Designing a nanobody against a SnoaL-like protein

Target, a SnoaL-like domain-containing protein from Actinomycetes: MTIQEARRRLEQYFAEHPPALSGQLYIGSEWWEDADDYLPYWGAREYIVDGRLEFNRMDNLAIFIDKRTGEVRREYFTPNFDKIAGMTRVDAPDA

Starting nanobody: QVQLVETGGGLVQPGGSLKLSCAASGSTSLINRMGWYRQAPGKQRELVATMSSRLIPYSEDSVKGRFTISRDNAKNTVYLQMNSLKPEDTAVYYCNAILKFDSTLHYWGQGTQVTVSS

Predicted starting complex, target first:
Amino acid sequence: MTIQEARRRLEQYFAEHPPALSGQLYIGSEWWEDADDYLPYWGAREYIVDGRLEFNRMDNLAIFIDKRTGEVRREYFTPNFDKIAGMTRVDAPDA
Amino acid sequence: QVQLVETGGGLVQPGGSLKLSCAASGSTSLINRMGWYRQAPGKQRELVATMSSRLIPYSEDSVKGRFTISRDNAKNTVYLQMNSLKPEDTAVYYCNAILKFDSTLHYWGQGTQVTVSS
């Protein structure tokens, strides 16, 4: 699947599974990828865009989107650090 | 892994200036915020200033107008320009980095001593 299809898949996922955020959901244009997955950057707009530290997420979850199936997987960041550190940055602009 | 190396600490008279630098290496594309904390003897480590990868600054009220944070994303380096230094600013200054995907995970430098005395 393309990165724009993955962005739409993530938007649908969050509509069905609203994240526990203090603030407005923001899906950034800065993503990461490897051979198998996309990794979005997301969180509260107030934290990511405006720099308001009190809106920081209080979890360590990463969301992977499978490039073949579109499956959305929630995983802990720490066990996946080596995978994530090896991923390549990719742009996912809002269409 | 992210590694942080601070430079620029030292001894300075009240009213003087210092510029701290912190260079990051390793998984630097994962860094969201870089900044500075300080710890005075007998006190808890406290935030001084931080800057996001989008160059959005934050500074504590006690240092606003005297300290300026800046960041060079191409060099993965954050700076703290400290002016009008007071004896109360004496502390070990620690560089800090926070990642994009787990903001509860902090990386720390070894610290650099800033001493403000006559």
């Amino acid at each position: 699947m393309t990165i724009q299809e993955a962005r739409r898949r993530l938007e649908q996922y969050f509509a069905e599974h609203p994240p526990a955020l203090s603030g407005q959901l923001y899906i950034g244009s800065e993503w990461w990828e490897d051979a198998d997955d996309y990794l979005p950057y997301w969180g509260a707009r107030e934290y990511i865009v405006d720099g308001r530290l009190e809106f920081n997420r209080m979890d360590n979850l990463a969301i992977f989107i499978d490039k073949r199936t579109g499956e959305v997987r929630r995983e802990y960041f720490t066990p996946n650090f080596d995978k994530i550190a090896g991923m390549t940055r990719v742009d996912a602009p809002d269409a | 892994q992210v590694q942080l190396v601070e430079t620029g600490g030292g001894l300075v008279q009240p009213g003087g200036s210092l510029k701290l630098s912190c260079a990051a290496s390793g998984s630097t594309s994962l860094i969201n915020r870089m900044g500075w904390y300080r710890q005075a003897p007998g006190k808890q480590r406290e935030l001084v200033a931080t800057m996001s990868s989008r160059l959005i600054p934050y500074s504590e009220d006690s240092v606003k107008g005297r300290f300026t944070i800046s960041r060079d994303n191409a060099k993965n380096t954050v700076y703290l320009q400290m002016n009008s230094l007071k004896p109360e600013d004496t502390a070990v200054y620690y560089c800090n980095a926070i990642l994009k995907f787990d903001s509860t995970l902090h990386y720390w430098g070894q610290g650099t001593q800033v001493t403000v005395s006559s």

The site spans the target's helical residues Tyr47, Ile48, Leu53, Phe81 and Ile84, strand residues Glu30, Trp32 and Leu39, and loop residues including Tyr41, Asn56 and Phe77. All three binder loops, CDR1 to CDR3, reach it. Numbering is sequential along each chain; swaps always concern the binder, and the residues they contact belong to the target. All structures and outcomes are computed, and none has been tested experimentally. Each candidate is made from, and compared with, the best design so far.

1. What does Ile56Thr + Ile98Val + Thr104Gly do? Ile56 in CDR2 rests on target Gly51; in CDR3, Ile98 has no steady contact and Thr104 grazes Met58. Prediction: The candidate comes out behind, with no reliable placement. These sparse contacts do not explain why.

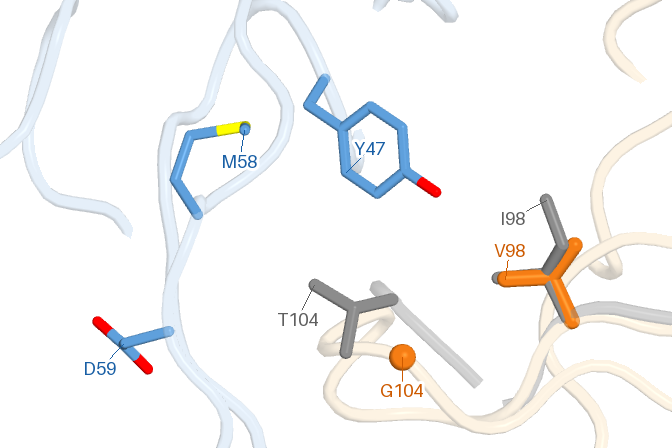
Thr104Gly and Ile98Val overlaid on the earlier pose near target Tyr47, Met58 and Asp59, with old side chains gray, new ones orange and target residues blue. Only one of the repeated predictions is pictured each time, with dashes for its possible hydrogen bonds; the discussion ignores those that don't recur across predictions.

2. How does Leu30Tyr + Lys100Leu + Phe101Gln fare? CDR1's Leu30 lies against target Phe81, Ile84 and Ala85. In CDR3, Lys100 forms a salt bridge with Glu30, and Phe101 sits among Trp32, Leu39, Tyr41, Phe77 and Ile84. Prediction: A much weaker binder is expected. No dependable pose emerges, perhaps because a charge pair and hydrophobic packing are disturbed together.

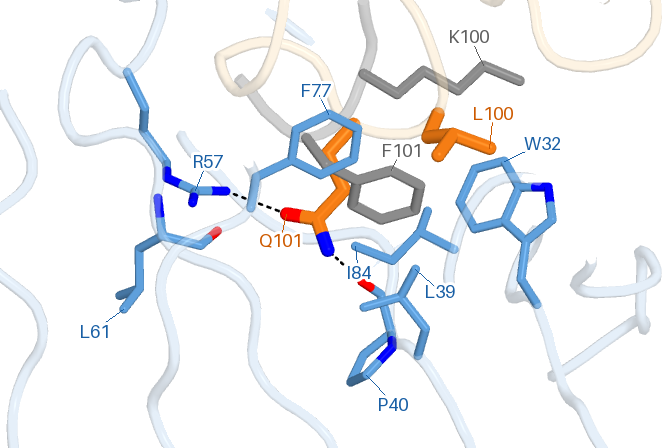
Phe101Gln and Lys100Leu with target Trp32, Leu39, Phe77 and Ile84.

3. What follows from Asn32Leu + Arg54His? Asn32 in CDR1 hydrogen-bonds to target Tyr41 and Tyr47, while Arg54 in CDR2 leans on Ile48. Prediction: Predicted affinity decreases sharply, and the pose is uncertain. Leucine's side chain cannot hydrogen-bond, which may contribute.

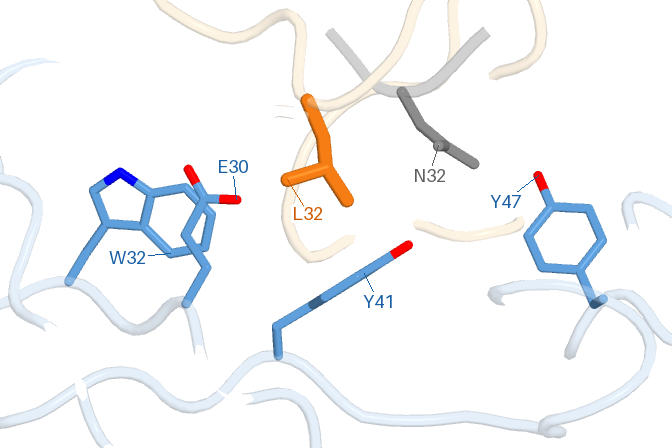
Asn32Leu with target Tyr41 and Tyr47.

4. What about Ile56Val + Phe101Gly + Ser103Thr? Ile56 touches target Gly51, Phe101 fills its hydrophobic patch, and CDR3's Ser103 hydrogen-bonds to Asn56 and the Arg57 backbone. Prediction: Predicted binding is essentially unchanged, and the swaps are dropped. The binder shifts: Val56 loses contact and Gly101 only brushes the patch, but Thr103 packs against Tyr41, Tyr47 and Ile48, and binder Arg33 pairs with Glu30. These new contacts may offset the missing ring.

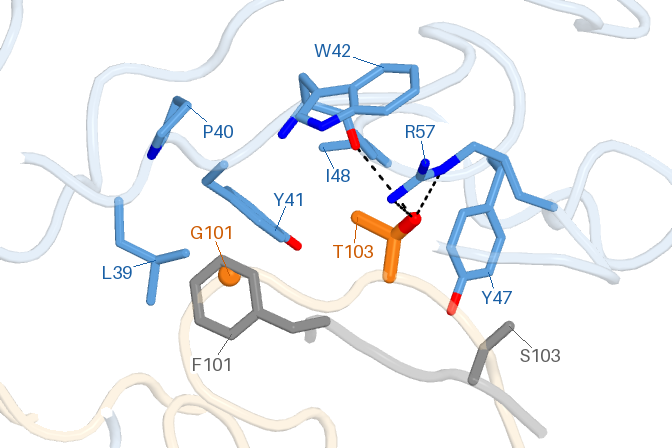
Phe101Gly and Ser103Thr with target Leu39, Tyr41, Trp42, Tyr47 and Ile48.

5. Where does Arg54Tyr + Ser103Gly land? Arg54 contacts target Ile48, and Ser103 bonds to Asn56 and Arg57. Prediction: It comes out ahead and becomes the best design so far. Tyr54 keeps Ile48 and hydrogen-bonds to Glu30, while Gly103 holds Asn56 through its backbone. A ring tipped with a hydroxyl plausibly suits these mixed nonpolar and acidic neighbours, though neither swap is tested alone.

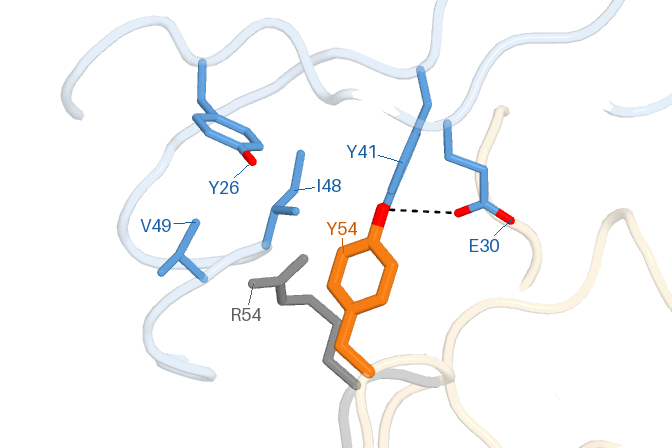
Arg54Tyr with target Glu30, Ile48 and Val49.

6. What does Asn32His + Ile56Thr + Thr104Gly do? Asn32 bonds to the two target tyrosines, Ile56 now rests on Val49, and Thr104 on Met58. Prediction: Predicted binding is greatly reduced. His32 packs against Tyr41 and Tyr47 without the hydrogen bonds, Thr56 and Gly104 make only glancing contact, and binder Tyr58 leaves Leu53. Several small losses may add up.

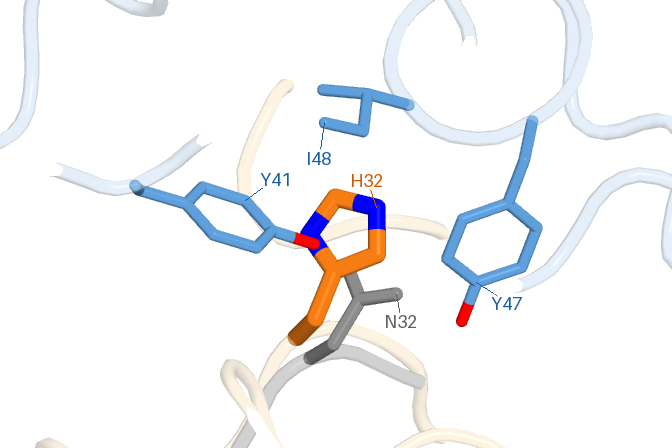
Asn32His with target Tyr41, Tyr47 and Ile48.

7. How does Arg33Lys + Tyr54Leu + Tyr107Trp compare? CDR1's Arg33 lies on target Tyr47 and Leu53, Tyr54 engages Glu30 and Ile48, and CDR3's Tyr107 skims Phe81. Prediction: The candidate falls far behind, without a credible pose. Losing the Tyr54 hydroxyl is one possible cause.

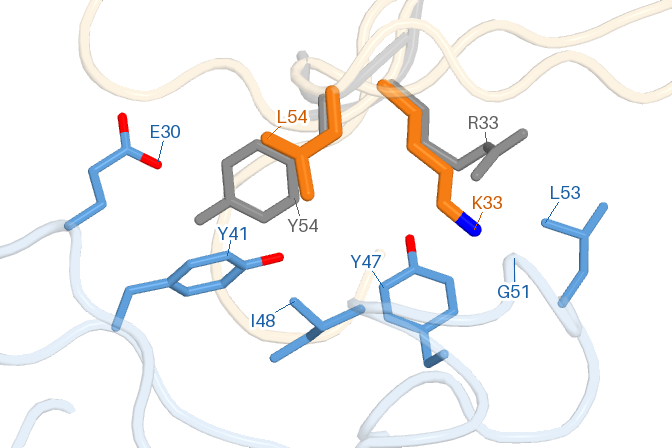
Tyr54Leu and Arg33Lys overlaid on the earlier pose with target Glu30, Tyr47, Ile48 and Leu53.

8. What follows from Tyr54Val + Ile56Leu + Asp102Pro? Tyr54 contacts target Glu30 and Ile48, Ile56 meets Val49, and CDR3's Asp102 packs against Asn60 and Phe77. Prediction: Predicted affinity decreases steeply, with placement unresolved. Valine shortens the reach of position 54, and proline may distort CDR3.

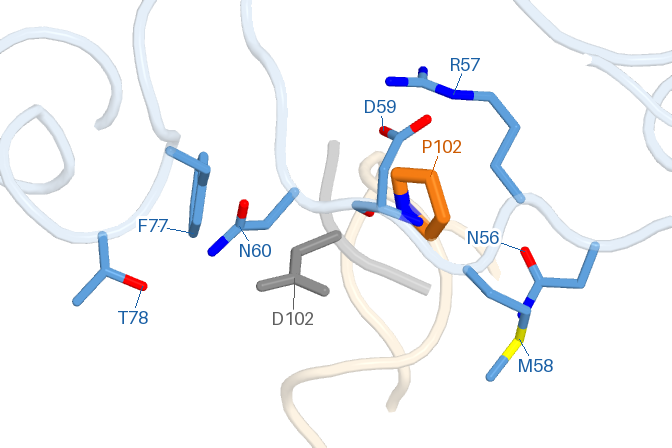
Asp102Pro overlaid on the earlier pose with target Asn60 and Phe77.

9. What about Tyr54Arg + Ile98Val + Lys100Arg? Tyr54 and Lys100 both bond to target Glu30, while Ile98 grazes Tyr47. Prediction: This is expected to be a far weaker binder, and no pose is trustworthy. Arginine at 54 was compatible with the starting pose, so the other swaps may share responsibility, even though Arg100 keeps the charge.

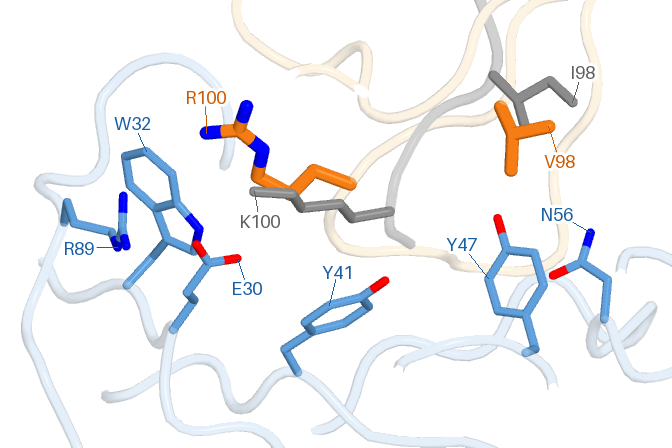
Lys100Arg and Ile98Val with target Glu30, Trp32, Tyr41 and Tyr47.

10. Where does Asn32His + Ser52Asn + Leu105Arg land? Asn32 bonds to target Tyr41 and Tyr47, CDR2's Ser52 has no lasting contact, and CDR3's Leu105 brushes Phe77. Prediction: Predicted binding is improved, and all three swaps are kept. His32 hydrogen-bonds to Tyr41, both His32 and Asn52 bond to the Ile48 backbone, and Arg105 bonds to Thr78. These gains seem to outweigh Tyr54's lost bond to Glu30. His32 also appeared in candidate 6, so its companions probably matter.

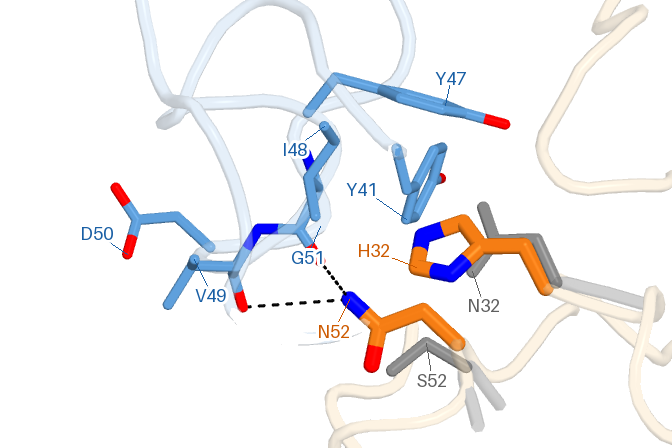
Asn32His and Ser52Asn with target Tyr41, Tyr47 and Ile48.

11. How does Arg33Val + Ile56Thr + Thr104Gly fare? Arg33 lies on target Tyr47 and Leu53, Ile56 now on Asp50, and Thr104 on Met58. Prediction: Predicted affinity increases, giving a new best design so far. Val33 keeps both nonpolar contacts, Thr56 adds a hydrogen bond to the Val49 backbone, and Gly104 hardly meets the target. Tyr54 bonds to Glu30 again. Thr56 and Gly104 featured in candidates 1 and 6, so their effect likely depends on the surrounding residues.

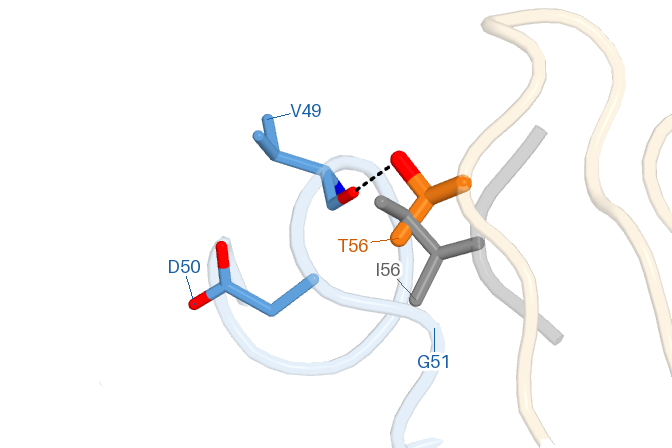
Ile56Thr with target Val49, Asp50 and Gly51.

12. What does Val33Met + Leu99Ile do? Val33 contacts target Tyr47 and Leu53, and CDR3's Leu99 rests on Phe77. Prediction: The candidate comes out behind. Both positions keep their partners and Met33 adds Gly51, but binder Ser29 leaves Trp32 and Leu30 leaves Ala85. The longer methionine may nudge CDR1 out of place.

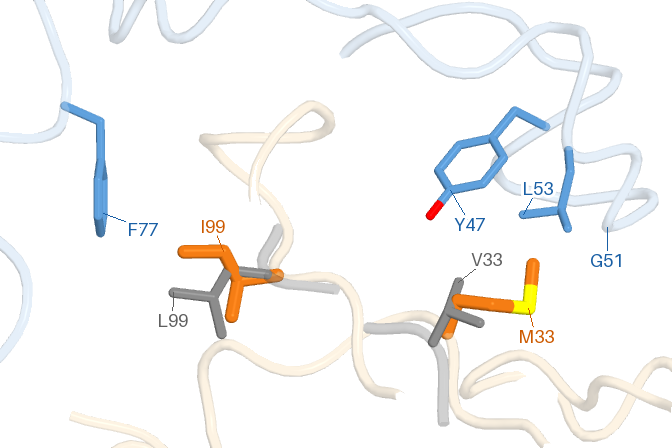
Val33Met and Leu99Ile with target Tyr47, Gly51, Leu53 and Phe77.

13. What about Asn52Tyr + Gly103His? Asn52 hydrogen-bonds to the target backbone at Ile48 and Val49, and Gly103 to Asn56. Prediction: Predicted binding is much reduced. Tyr52 bonds to the Gly51 backbone instead and His103 to Asn56 and Arg57, while binder Tyr54 loses Ile48 and Thr56 its Val49 bond. The added bulk probably displaces CDR2.

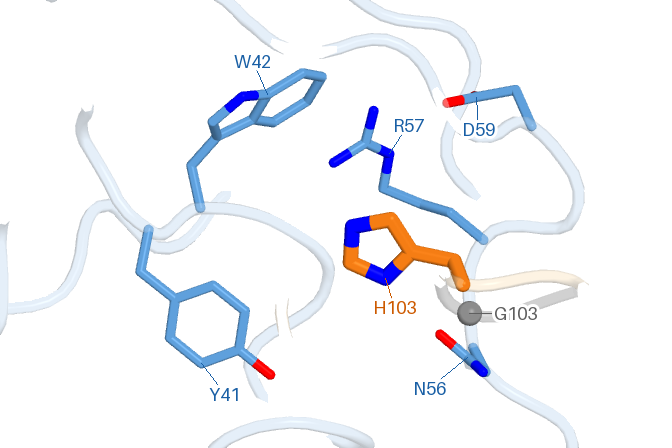
Gly103His with target Asn56, Arg57 and Asp59.

14. How does Tyr54His + Tyr58Trp + Phe101Tyr compare? Tyr54 engages target Glu30 and Ile48, CDR2's Tyr58 skims Gly51, and Phe101 occupies its hydrophobic patch. Prediction: A weaker binder is expected. His54 moves to Tyr26 and Val49, Trp58 finds no steady partner, and Tyr101 bonds to the Pro40 backbone but loses Ile84. Reduced contact with Glu30 and Ile84 could account for this.

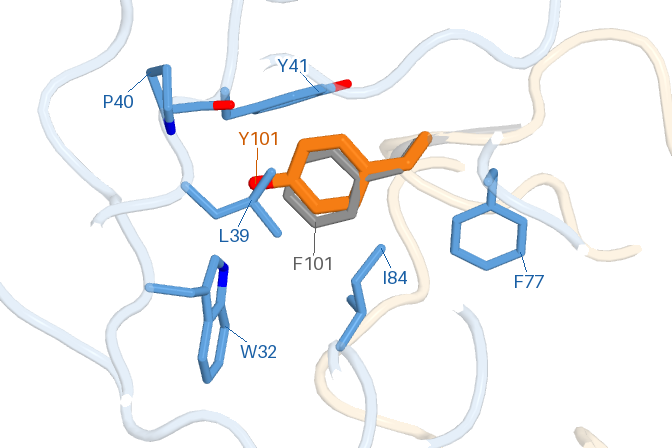
Phe101Tyr with target Trp32, Leu39, Pro40, Phe77 and Ile84.

15. What follows from Leu30Lys + Val33Met + Lys100Tyr? Leu30 touches target Ile84 and Ala85, Val33 touches Tyr47 and Leu53, and Lys100 pairs with Glu30 beside Tyr41. Prediction: Predicted affinity decreases markedly. Lys30 and Met33 add contacts, but Tyr100 cannot form the salt bridge, and CDR3 loses contacts with Phe77, Ile84 and Asn56. The missing charge may loosen that loop.

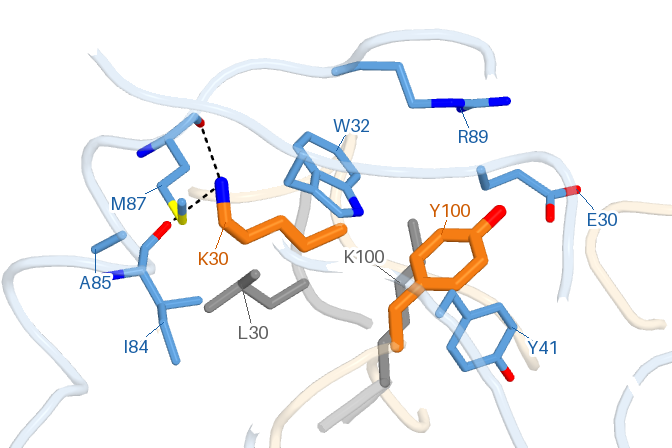
Leu30Lys and Lys100Tyr with target Glu30, Tyr41, Ile84 and Ala85.

16. Where does Leu30Ser + Asn52Asp + Phe101Asn land? Leu30 and Phe101 both cover target Ile84, and Asn52 bonds to the backbone of Ile48 and Val49. Prediction: It comes out far behind, with no convincing pose. Two hydrophobic side chains become polar, and aspartate cannot donate hydrogen bonds as asparagine does; any of these could contribute.

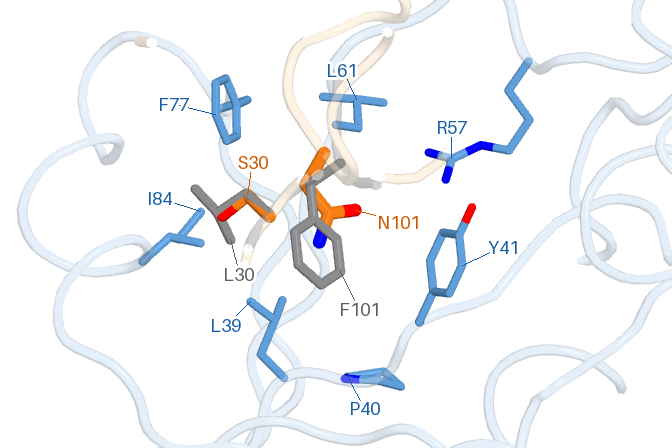
Phe101Asn and Leu30Ser overlaid on the earlier pose with target Leu39, Tyr41, Phe77 and Ile84.

The best design overall is candidate 11, which has a confidently modelled interface and is predicted to bind far more strongly than the start. It carries Asn32His + Arg33Val + Ser52Asn + Arg54Tyr + Ile56Thr + Ser103Gly + Thr104Gly + Leu105Arg.

Final sequence: QVQLVETGGGLVQPGGSLKLSCAASGSTSLIHVMGWYRQAPGKQRELVATMNSYLTPYSEDSVKGRFTISRDNAKNTVYLQMNSLKPEDTAVYYCNAILKFDGGRHYWGQGTQVTVSS

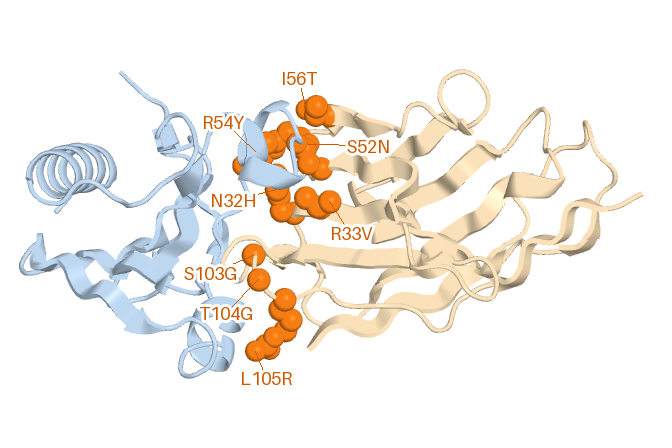
The final complex, with the target pale blue, the binder pale orange and side chains that differ from the start as orange spheres.

What does this target want? Swaps were always combined, so individual preferences are inferences. The predictions favor hydrophobic side chains at binder Leu30, Val33, Leu99 and Phe101, covering target Ile84, Leu53, Phe77 and their neighbours. They favor Lys100 and Tyr54 facing target Glu30, and hydrogen-bonding His32, Asn52 and Thr56 along the target backbone at Ile48 and Val49. In CDR3, glycines at 103 and 104 fit, with Arg105 reaching target Thr78. The predictions argue against removing the charge at 100, adding bulk at 52 and 103 together, or placing polar residues at 30 and 101, although a shifted pose tolerates glycine at 101.